The target is a putative pterin-4-alpha-carbinolamine dehydratase from bacteria.

Target sequence: MSNTPEGWQQRDNALHREFDFADFSAAFAFMTRVAMLAERHGHHPDWSNSWNRVRISLCSHDAGGVVTQRDIDLAHDISALLDAAS

Starting nanobody, numbered sequentially along the chain: QVQLVESGGGLVQAGGSLRLSCAASGRTSSIYAMGWFRQAPGKEREIVGAILWRSGSTYYADSVRGRVTISRDYAQNTVYLQMNSLKPEDTAVYYCAALLEYYDSSGSSLKFIGYWGQGTQVTVSS

A model of the two together, with the target as the first chain:
Amino acid sequence: MSNTPEGWQQRDNALHREFDFADFSAAFAFMTRVAMLAERHGHHPDWSNSWNRVRISLCSHDAGGVVTQRDIDLAHDISALLDAAS
Amino acid sequence: QVQLVESGGGLVQAGGSLRLSCAASGRTSSIYAMGWFRQAPGKEREIVGAILWRSGSTYYADSVRGRVTISRDYAQNTVYLQMNSLKPEDTAVYYCAALLEYYDSSGSSLKFIGYWGQGTQVTVSS
């Protein structure tokens, strides 16, 4: 049974997802909310941003560079930000 | 490690203008972007607009487009929100937000940290 959160790809021992927004203000709002989630989880993604596009990768480096439940839990909460905005 | 202090809020008549300021202090060399949110009573906090820190490029939510301008003083780590033609519907607490970028201790992973200010009240009377 797959443990990969909906909307994410598991590859290279990490969870990956790309998010596209209408413009940078929407991307900025999302990134700000994700950054605060990461602080609450004590678990921080690998990021990139190119104006309206945000790429997030989740991996547990302290567990030897693999996906753990902490990555899965954060991925779910990140995805929930999108559902609240709809 | 970064503190954001908003100022410039207050009471203003409909049709008037206000300029809000937000000064960032602390480890400000890593600022990636700053922006403004607002929260009216009983509503969710919503984006007003954002500025990419190095380029100065600005972006606005549709609800305020044409009535607000974001600018920054790069040297003073201060972002501004100029609001014109204010309406009672603009009454809200306005929050400054900053995204800082940094590399983790390994030096290979780019991370972001977000900060909110404490907010400044804007009240627009009819």

Every structure and binding outcome here is a computed prediction, and none comes from an assay.

The first mutant has leucine in place of Ala50, tryptophan in place of Tyr59 and arginine in place of Ser109. It is predicted to bind far less strongly than the starting design. Originally, Ala50 sits against the target's Phe24 and Phe28, Tyr59 against its Phe24, Ser25 and Trp51, and Ser109 hydrogen-bonds to its Asp46. The mutant cannot be placed reliably. Crowding near Phe24 is plausible, but no single edit can be blamed.

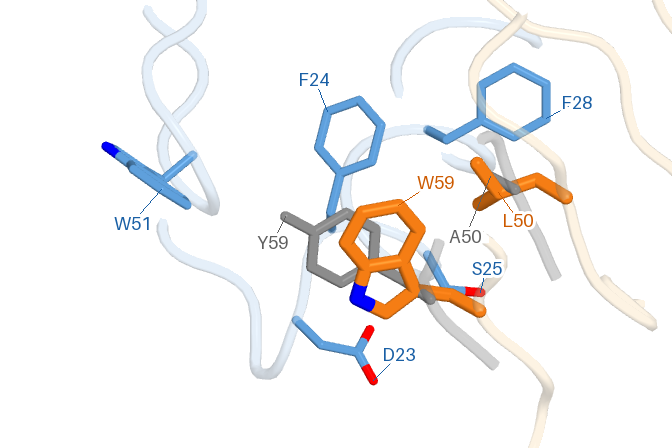
Tryptophan at 59 and leucine at 50 near the target's Phe24, Phe28 and Trp51, with old side chains gray, new ones orange and target residues blue. The close-ups each come from a single predicted structure, whose polar contacts are dashed; the description keeps to bonds found in a majority of the models.

With threonine in place of Ala50, proline in place of Ala97 and valine in place of Ile113, predicted binding deteriorates. Thr50 keeps both target phenylalanines, Pro97 adds the target's Thr32 to its Phe28 contact, and Val113 stays marginal. The binder's Tyr32, however, stops packing against the target's Asn49, so the fit may have shifted.

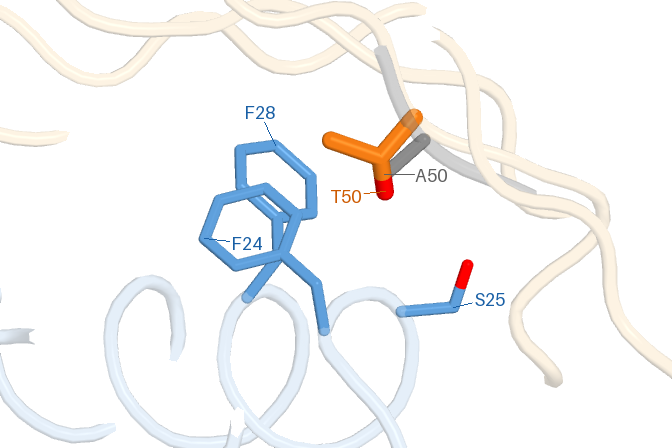
Threonine at 50 beside the target's Phe24, Ser25 and Phe28.

Lysine in place of Tyr102 produces tighter predicted binding. Neither side chain at this CDR3 position touches the target consistently, so the contacts don't explain the gain. Lys102 is carried forward in the new running best.

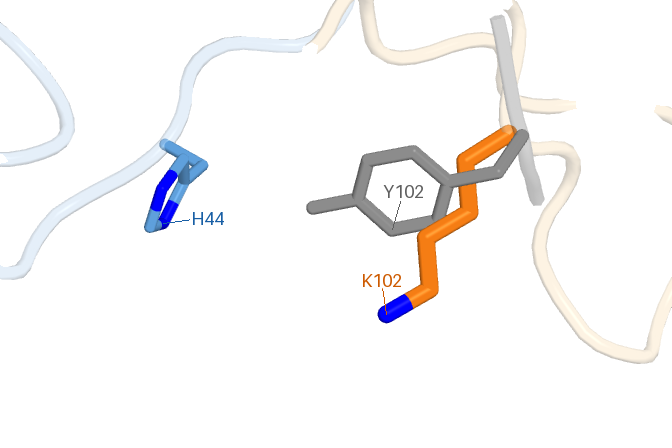
Lysine at 102, shown with the target's His44.

With glutamine in place of Tyr59 and tryptophan in place of Lys111, predicted affinity goes down. Gln59 keeps the target's Phe24 but lets go of Ser25 and Trp51. Trp111 still lies against the target's His44 and reaches Trp47, but a neutral ring cannot replace lysine's salt bridge to Asp46. Either loss could matter.

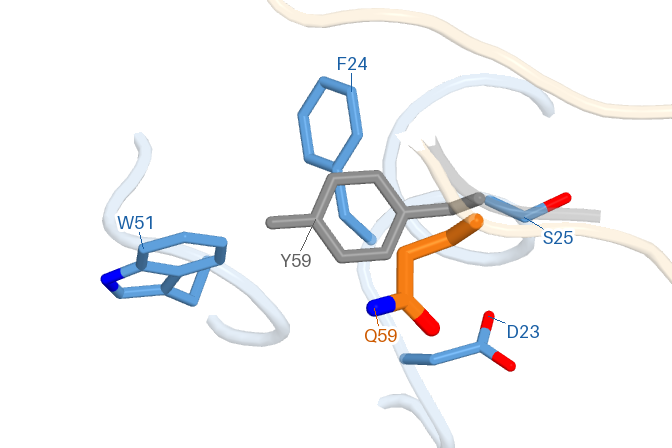
Glutamine at 59 with the target's Phe24, Ser25 and Trp51.

Leucine in place of Tyr32, proline in place of Leu52 and tryptophan in place of Phe112 make for a far worse binder in the model. No dependable arrangement emerges. In the running best, Tyr32 packs against the target's Phe24 and Asn49 and hydrogen-bonds to the latter, Leu52 meets Phe24, and Phe112 rests on Met31, Trp47 and Asn49. Leucine cannot make that side-chain hydrogen bond, proline restricts the backbone and tryptophan needs more room, so all are suspects.

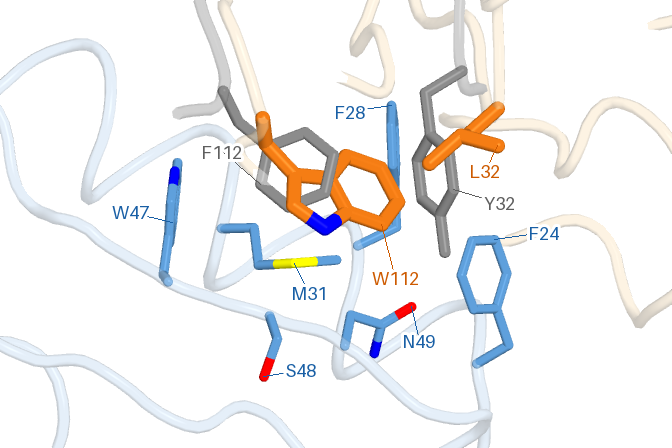
Tryptophan at 112 and leucine at 32 near the target's Phe24, Met31, Trp47 and Asn49.

The mutant with glycine in place of Ala33 and phenylalanine in place of Leu99 is expected to bind much less strongly than the running best. Ala33 normally touches the target's Phe24 and Phe28, and Leu99 its Phe28 and Met31. The mutant's position is uncertain, but removing a methyl group and adding a ring could each upset this hydrophobic cluster.

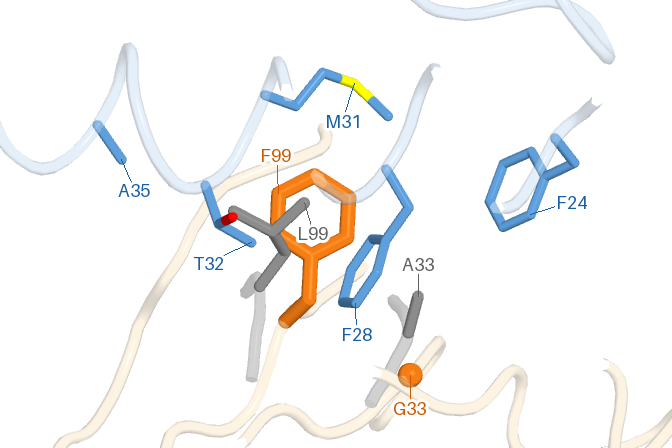
Phenylalanine at 99 and glycine at 33 by the target's Phe24, Phe28 and Met31.

With methionine in place of both Tyr32 and Phe112, modelled binding deteriorates sharply, and no trustworthy complex forms. Methionine is hydrophobic, but it offers neither tyrosine's hydroxyl for the target's Asn49 nor a flat ring to lay against Met31 and Trp47. Which absence matters more is unresolved.

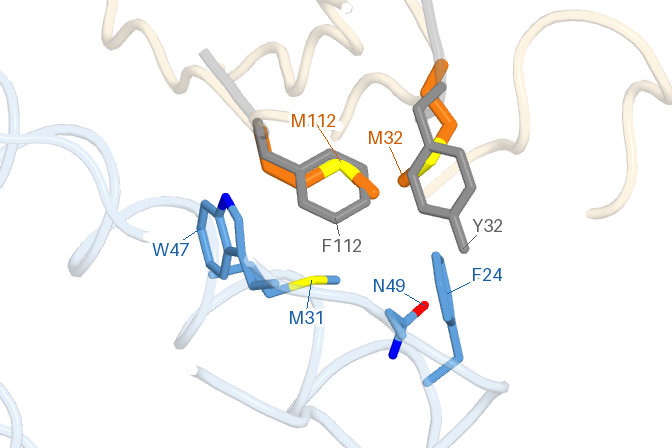
Methionines at 112 and 32 near the target's Phe24, Met31, Trp47 and Asn49.

Arginine in place of Ala33, phenylalanine in place of Tyr59 and leucine in place of Tyr115 produce far weaker predicted binding. There are no reliable new contacts to inspect. Position 59 loses only a hydroxyl, and Tyr115 merely grazes the target's Met36 to begin with. A long, charged arginine against the target's Phe24 and Phe28 is my main suspect, though it isn't tested alone.

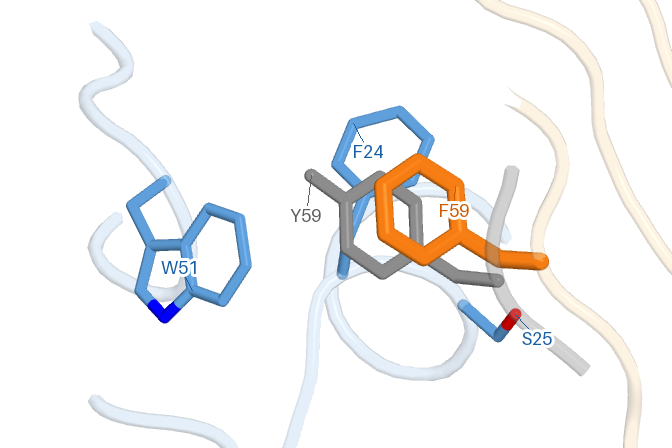
Phenylalanine at 59 with the target's Phe24, Ser25 and Trp51.

With tyrosine in place of Ile113 and phenylalanine in place of Gly114, predicted affinity drops steeply. The original residues only skim the target, Ile113 at Ala35 and His44, and Gly114 at Ala35 and Met36. The mutant finds no convincing placement, which suggests that light contact here need not mean room for a pair of aromatic rings.

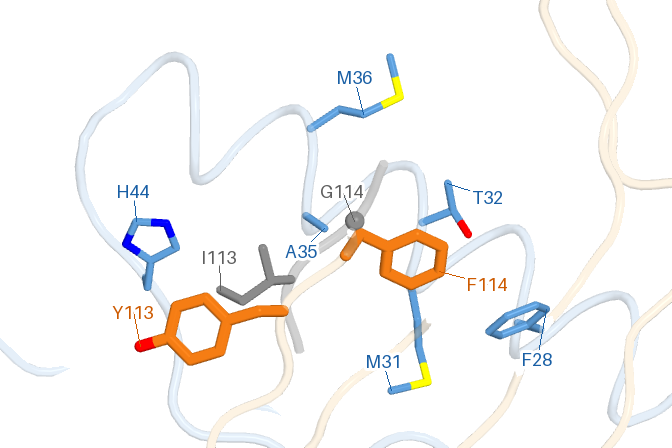
Phenylalanine at 114 and tyrosine at 113 near the target's Ala35, Met36 and His44.

Glycine in place of Ala50 makes for a far worse predicted binder. Gly50 loses the target's Phe24 and hardly reaches Phe28. Other contacts go too: the binder's Tyr32 stops packing on Asn49, its Ala33 on Phe24 and its Ile47 on Ser25. That one methyl group apparently helps seat the surrounding interface. The mutants with larger residues here also fare worse, though they carry other edits.

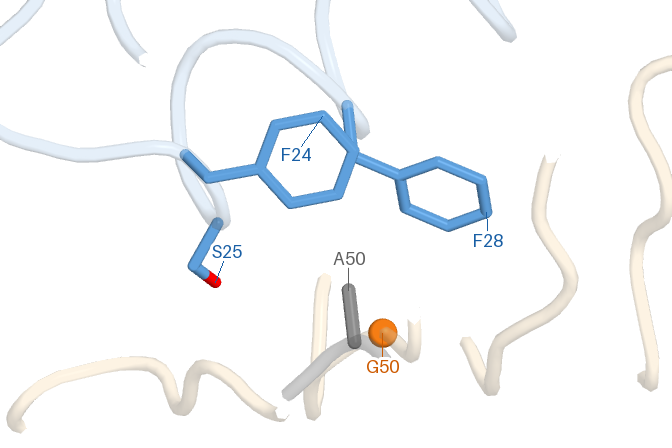
Glycine at 50 opposite the target's Phe24, Ser25 and Phe28.

With methionine in place of Leu52, the model has the nanobody binding about as strongly as the running best. Both side chains lie against the target's Phe24, so similarly sized hydrophobic groups seem interchangeable here. The running best keeps its leucine.

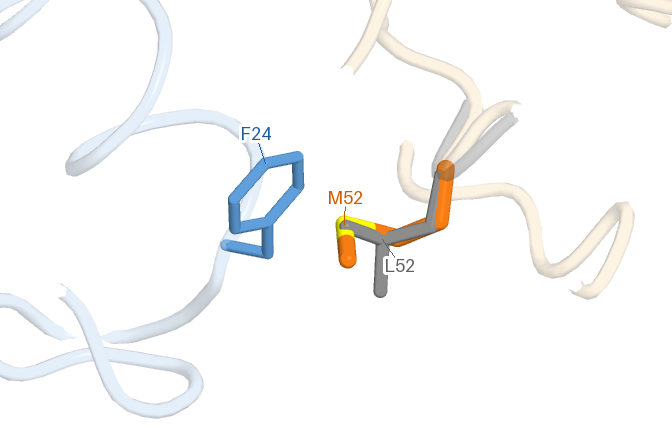
Methionine at 52 beside the target's Phe24.

After putting phenylalanine in place of Leu99 on its own, predicted binding deteriorates badly. Leucine fits against the target's Phe28 and Met31, whereas the mutant has no credible bound arrangement. The larger, rigid ring probably doesn't fit, and this edit would be enough to account for the earlier result alongside Gly33.

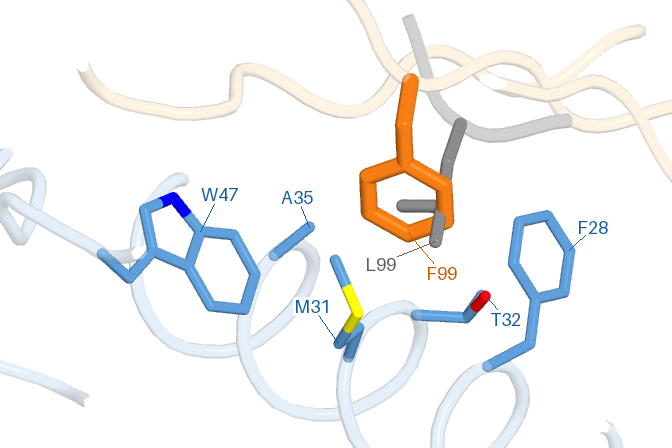
Phenylalanine at 99 amid the target's Phe28, Met31 and Thr32.

Glutamate in place of Ala33 produces much weaker computed binding. The model cannot settle on a complex. Alanine's methyl faces the target's Phe24 and Phe28, where a carboxylate would likely be both cramped and deprived of water. The arginine mutant is consistent with that reading.

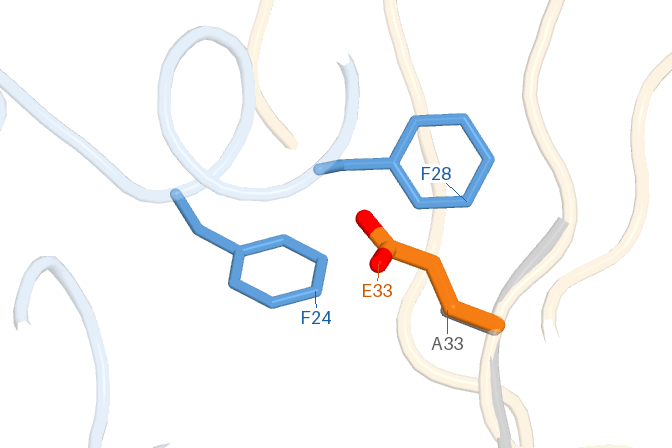
Glutamate at 33, laid onto the earlier design's pose, by the target's Phe24 and Phe28.

With glycine in place of Leu52, methionine in place of Tyr59 and arginine in place of Tyr115, predicted affinity goes down. Gly52 scarcely touches the target's Phe24, while Met59 gives up Phe24 and Trp51, keeps Ser25 and picks up Asp23. Arg115 makes no lasting contact, and the binder's Ile47 comes away from Ser25. Thinner coverage of Phe24 is a reasonable explanation, though the edits aren't separated.

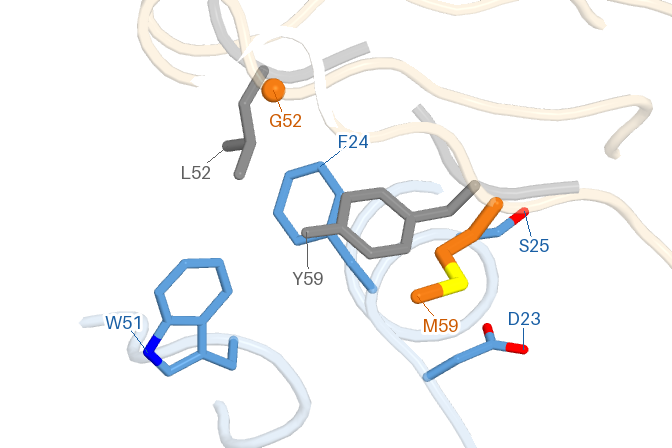
Methionine at 59 and glycine at 52 near the target's Asp23, Phe24, Ser25 and Trp51.

Glycine in place of Tyr32 makes for a much worse binder by prediction, with no well-defined placement. It removes the ring that meets the target's Phe24 and Asn49 along with the hydrogen bond to Asn49, and may loosen CDR1. This single edit supports the idea that losing tyrosine also hurts the leucine and methionine mutants.

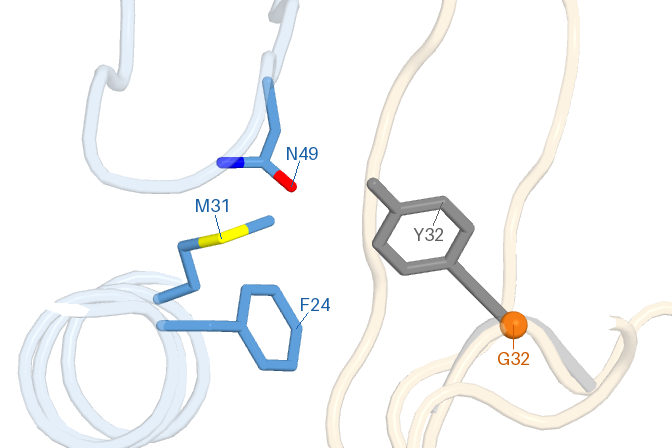
Glycine at 32, laid onto the earlier design's pose, with the target's Phe24, Met31 and Asn49.

The mutant with alanine in place of Tyr59 and arginine in place of Ser109 is predicted to bind more strongly than the running best. Ala59 retains the target's Phe24, Ser25 and Trp51 and adds Asp23. The binder's Ser57 now reaches Trp51, although its Tyr32 leaves Phe24. Arg109 trades serine's hydrogen bond to the target's Asp46 for packing against Asp46 and His61, plus a hydrogen bond to His61.

A small residue at 59 may let CDR2 settle closer, while arginine has the length to reach farther and a charge that suits the nearby aspartate. Neither edit is isolated, and both are carried forward. Arg109 also appears in the first mutant, so the trouble there more likely involves Leu50 or Trp59.

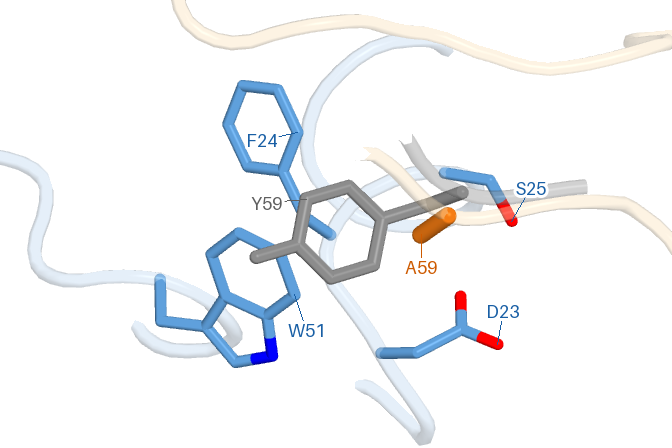
Alanine at 59 with the target's Asp23, Phe24, Ser25 and Trp51.

With leucine in place of Ile51, methionine in place of Leu52 and proline in place of Gly114, predicted binding improves. Position 51 still only brushes the target's Phe24, and Met52 meets Phe24 and Trp51 just as leucine does. The visible difference is Pro114, which packs against the target's helix at Ala35, Met36 and Glu39, where glycine is barely in reach. Its compact ring may also stiffen CDR3. Met52 alone makes no clear difference in the earlier background, so proline is an attractive but unproven explanation. All three edits join the running best.

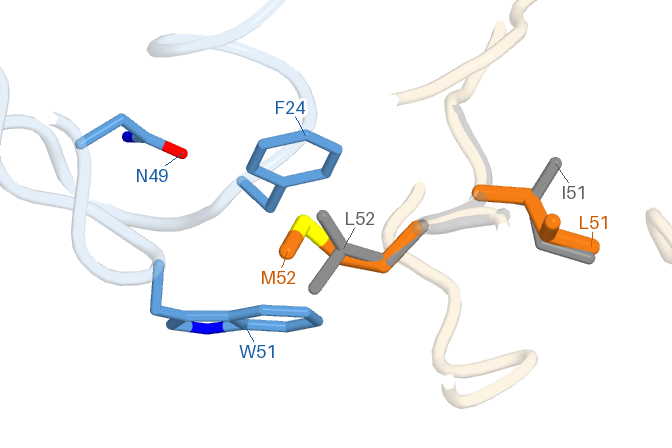
Methionine at 52 and leucine at 51 near the target's Phe24, Asn49 and Trp51.

In this background, phenylalanine in place of Leu99 produces far weaker predicted binding. Leucine here contacts the target's Phe28, Met31 and Thr32, and the mutant again cannot be positioned with confidence. The changes elsewhere apparently make no room for the ring, so Leu99 stays.

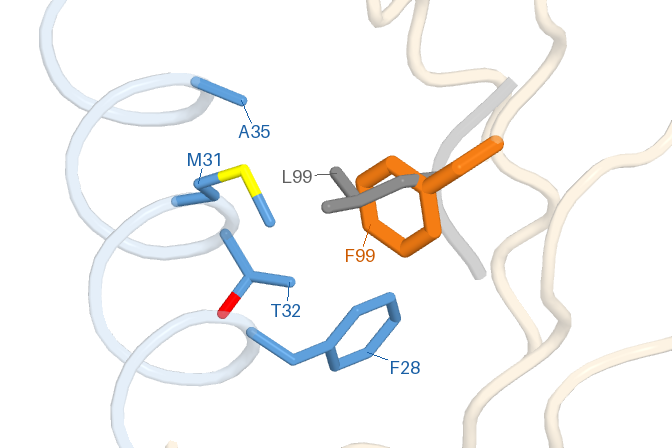
Phenylalanine at 99 beside the target's Phe28, Met31, Thr32 and Ala35.

The best design overall carries Leu51, Met52, Ala59, Lys102, Arg109 and Pro114. It is predicted to bind far better than the start, with a confidently modelled interface.

Final sequence: QVQLVESGGGLVQAGGSLRLSCAASGRTSSIYAMGWFRQAPGKEREIVGALMWRSGSTAYADSVRGRVTISRDYAQNTVYLQMNSLKPEDTAVYYCAALLEKYDSSGSRLKFIPYWGQGTQVTVSS

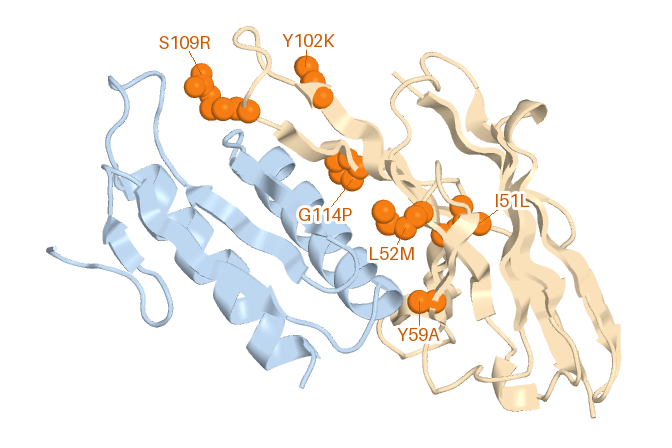
The final complex, with the target pale blue, the binder pale orange and side chains that differ from the start as orange spheres.

The predictions favor a close, mostly hydrophobic fit over the target's helix from Phe24 to Met36. Its Phe24 and Phe28 pair best with alanines at binder positions 33 and 50, alongside leucine at 99 and leucine or methionine at 52. The framework's Phe37, Ile47 and Trp116 cover more of that helix, though they are never varied. Alanine at 59 and proline at 114 suit its ends, each as part of a combined edit.

Along the target's strand, the favored design keeps Tyr32 hydrogen-bonded to Asn49, Phe112 against Trp47 and nearby Met31, and the backbone of Leu110 paired with Trp47. Arg109 lies against the target's Asp46 and His61, and Lys111 against His44, while Lys102 helps without any steady contact. The predictions argue against charge at 33, glycine at 32 or 50, phenylalanine at 99, and aromatic rings at 113 and 114 together.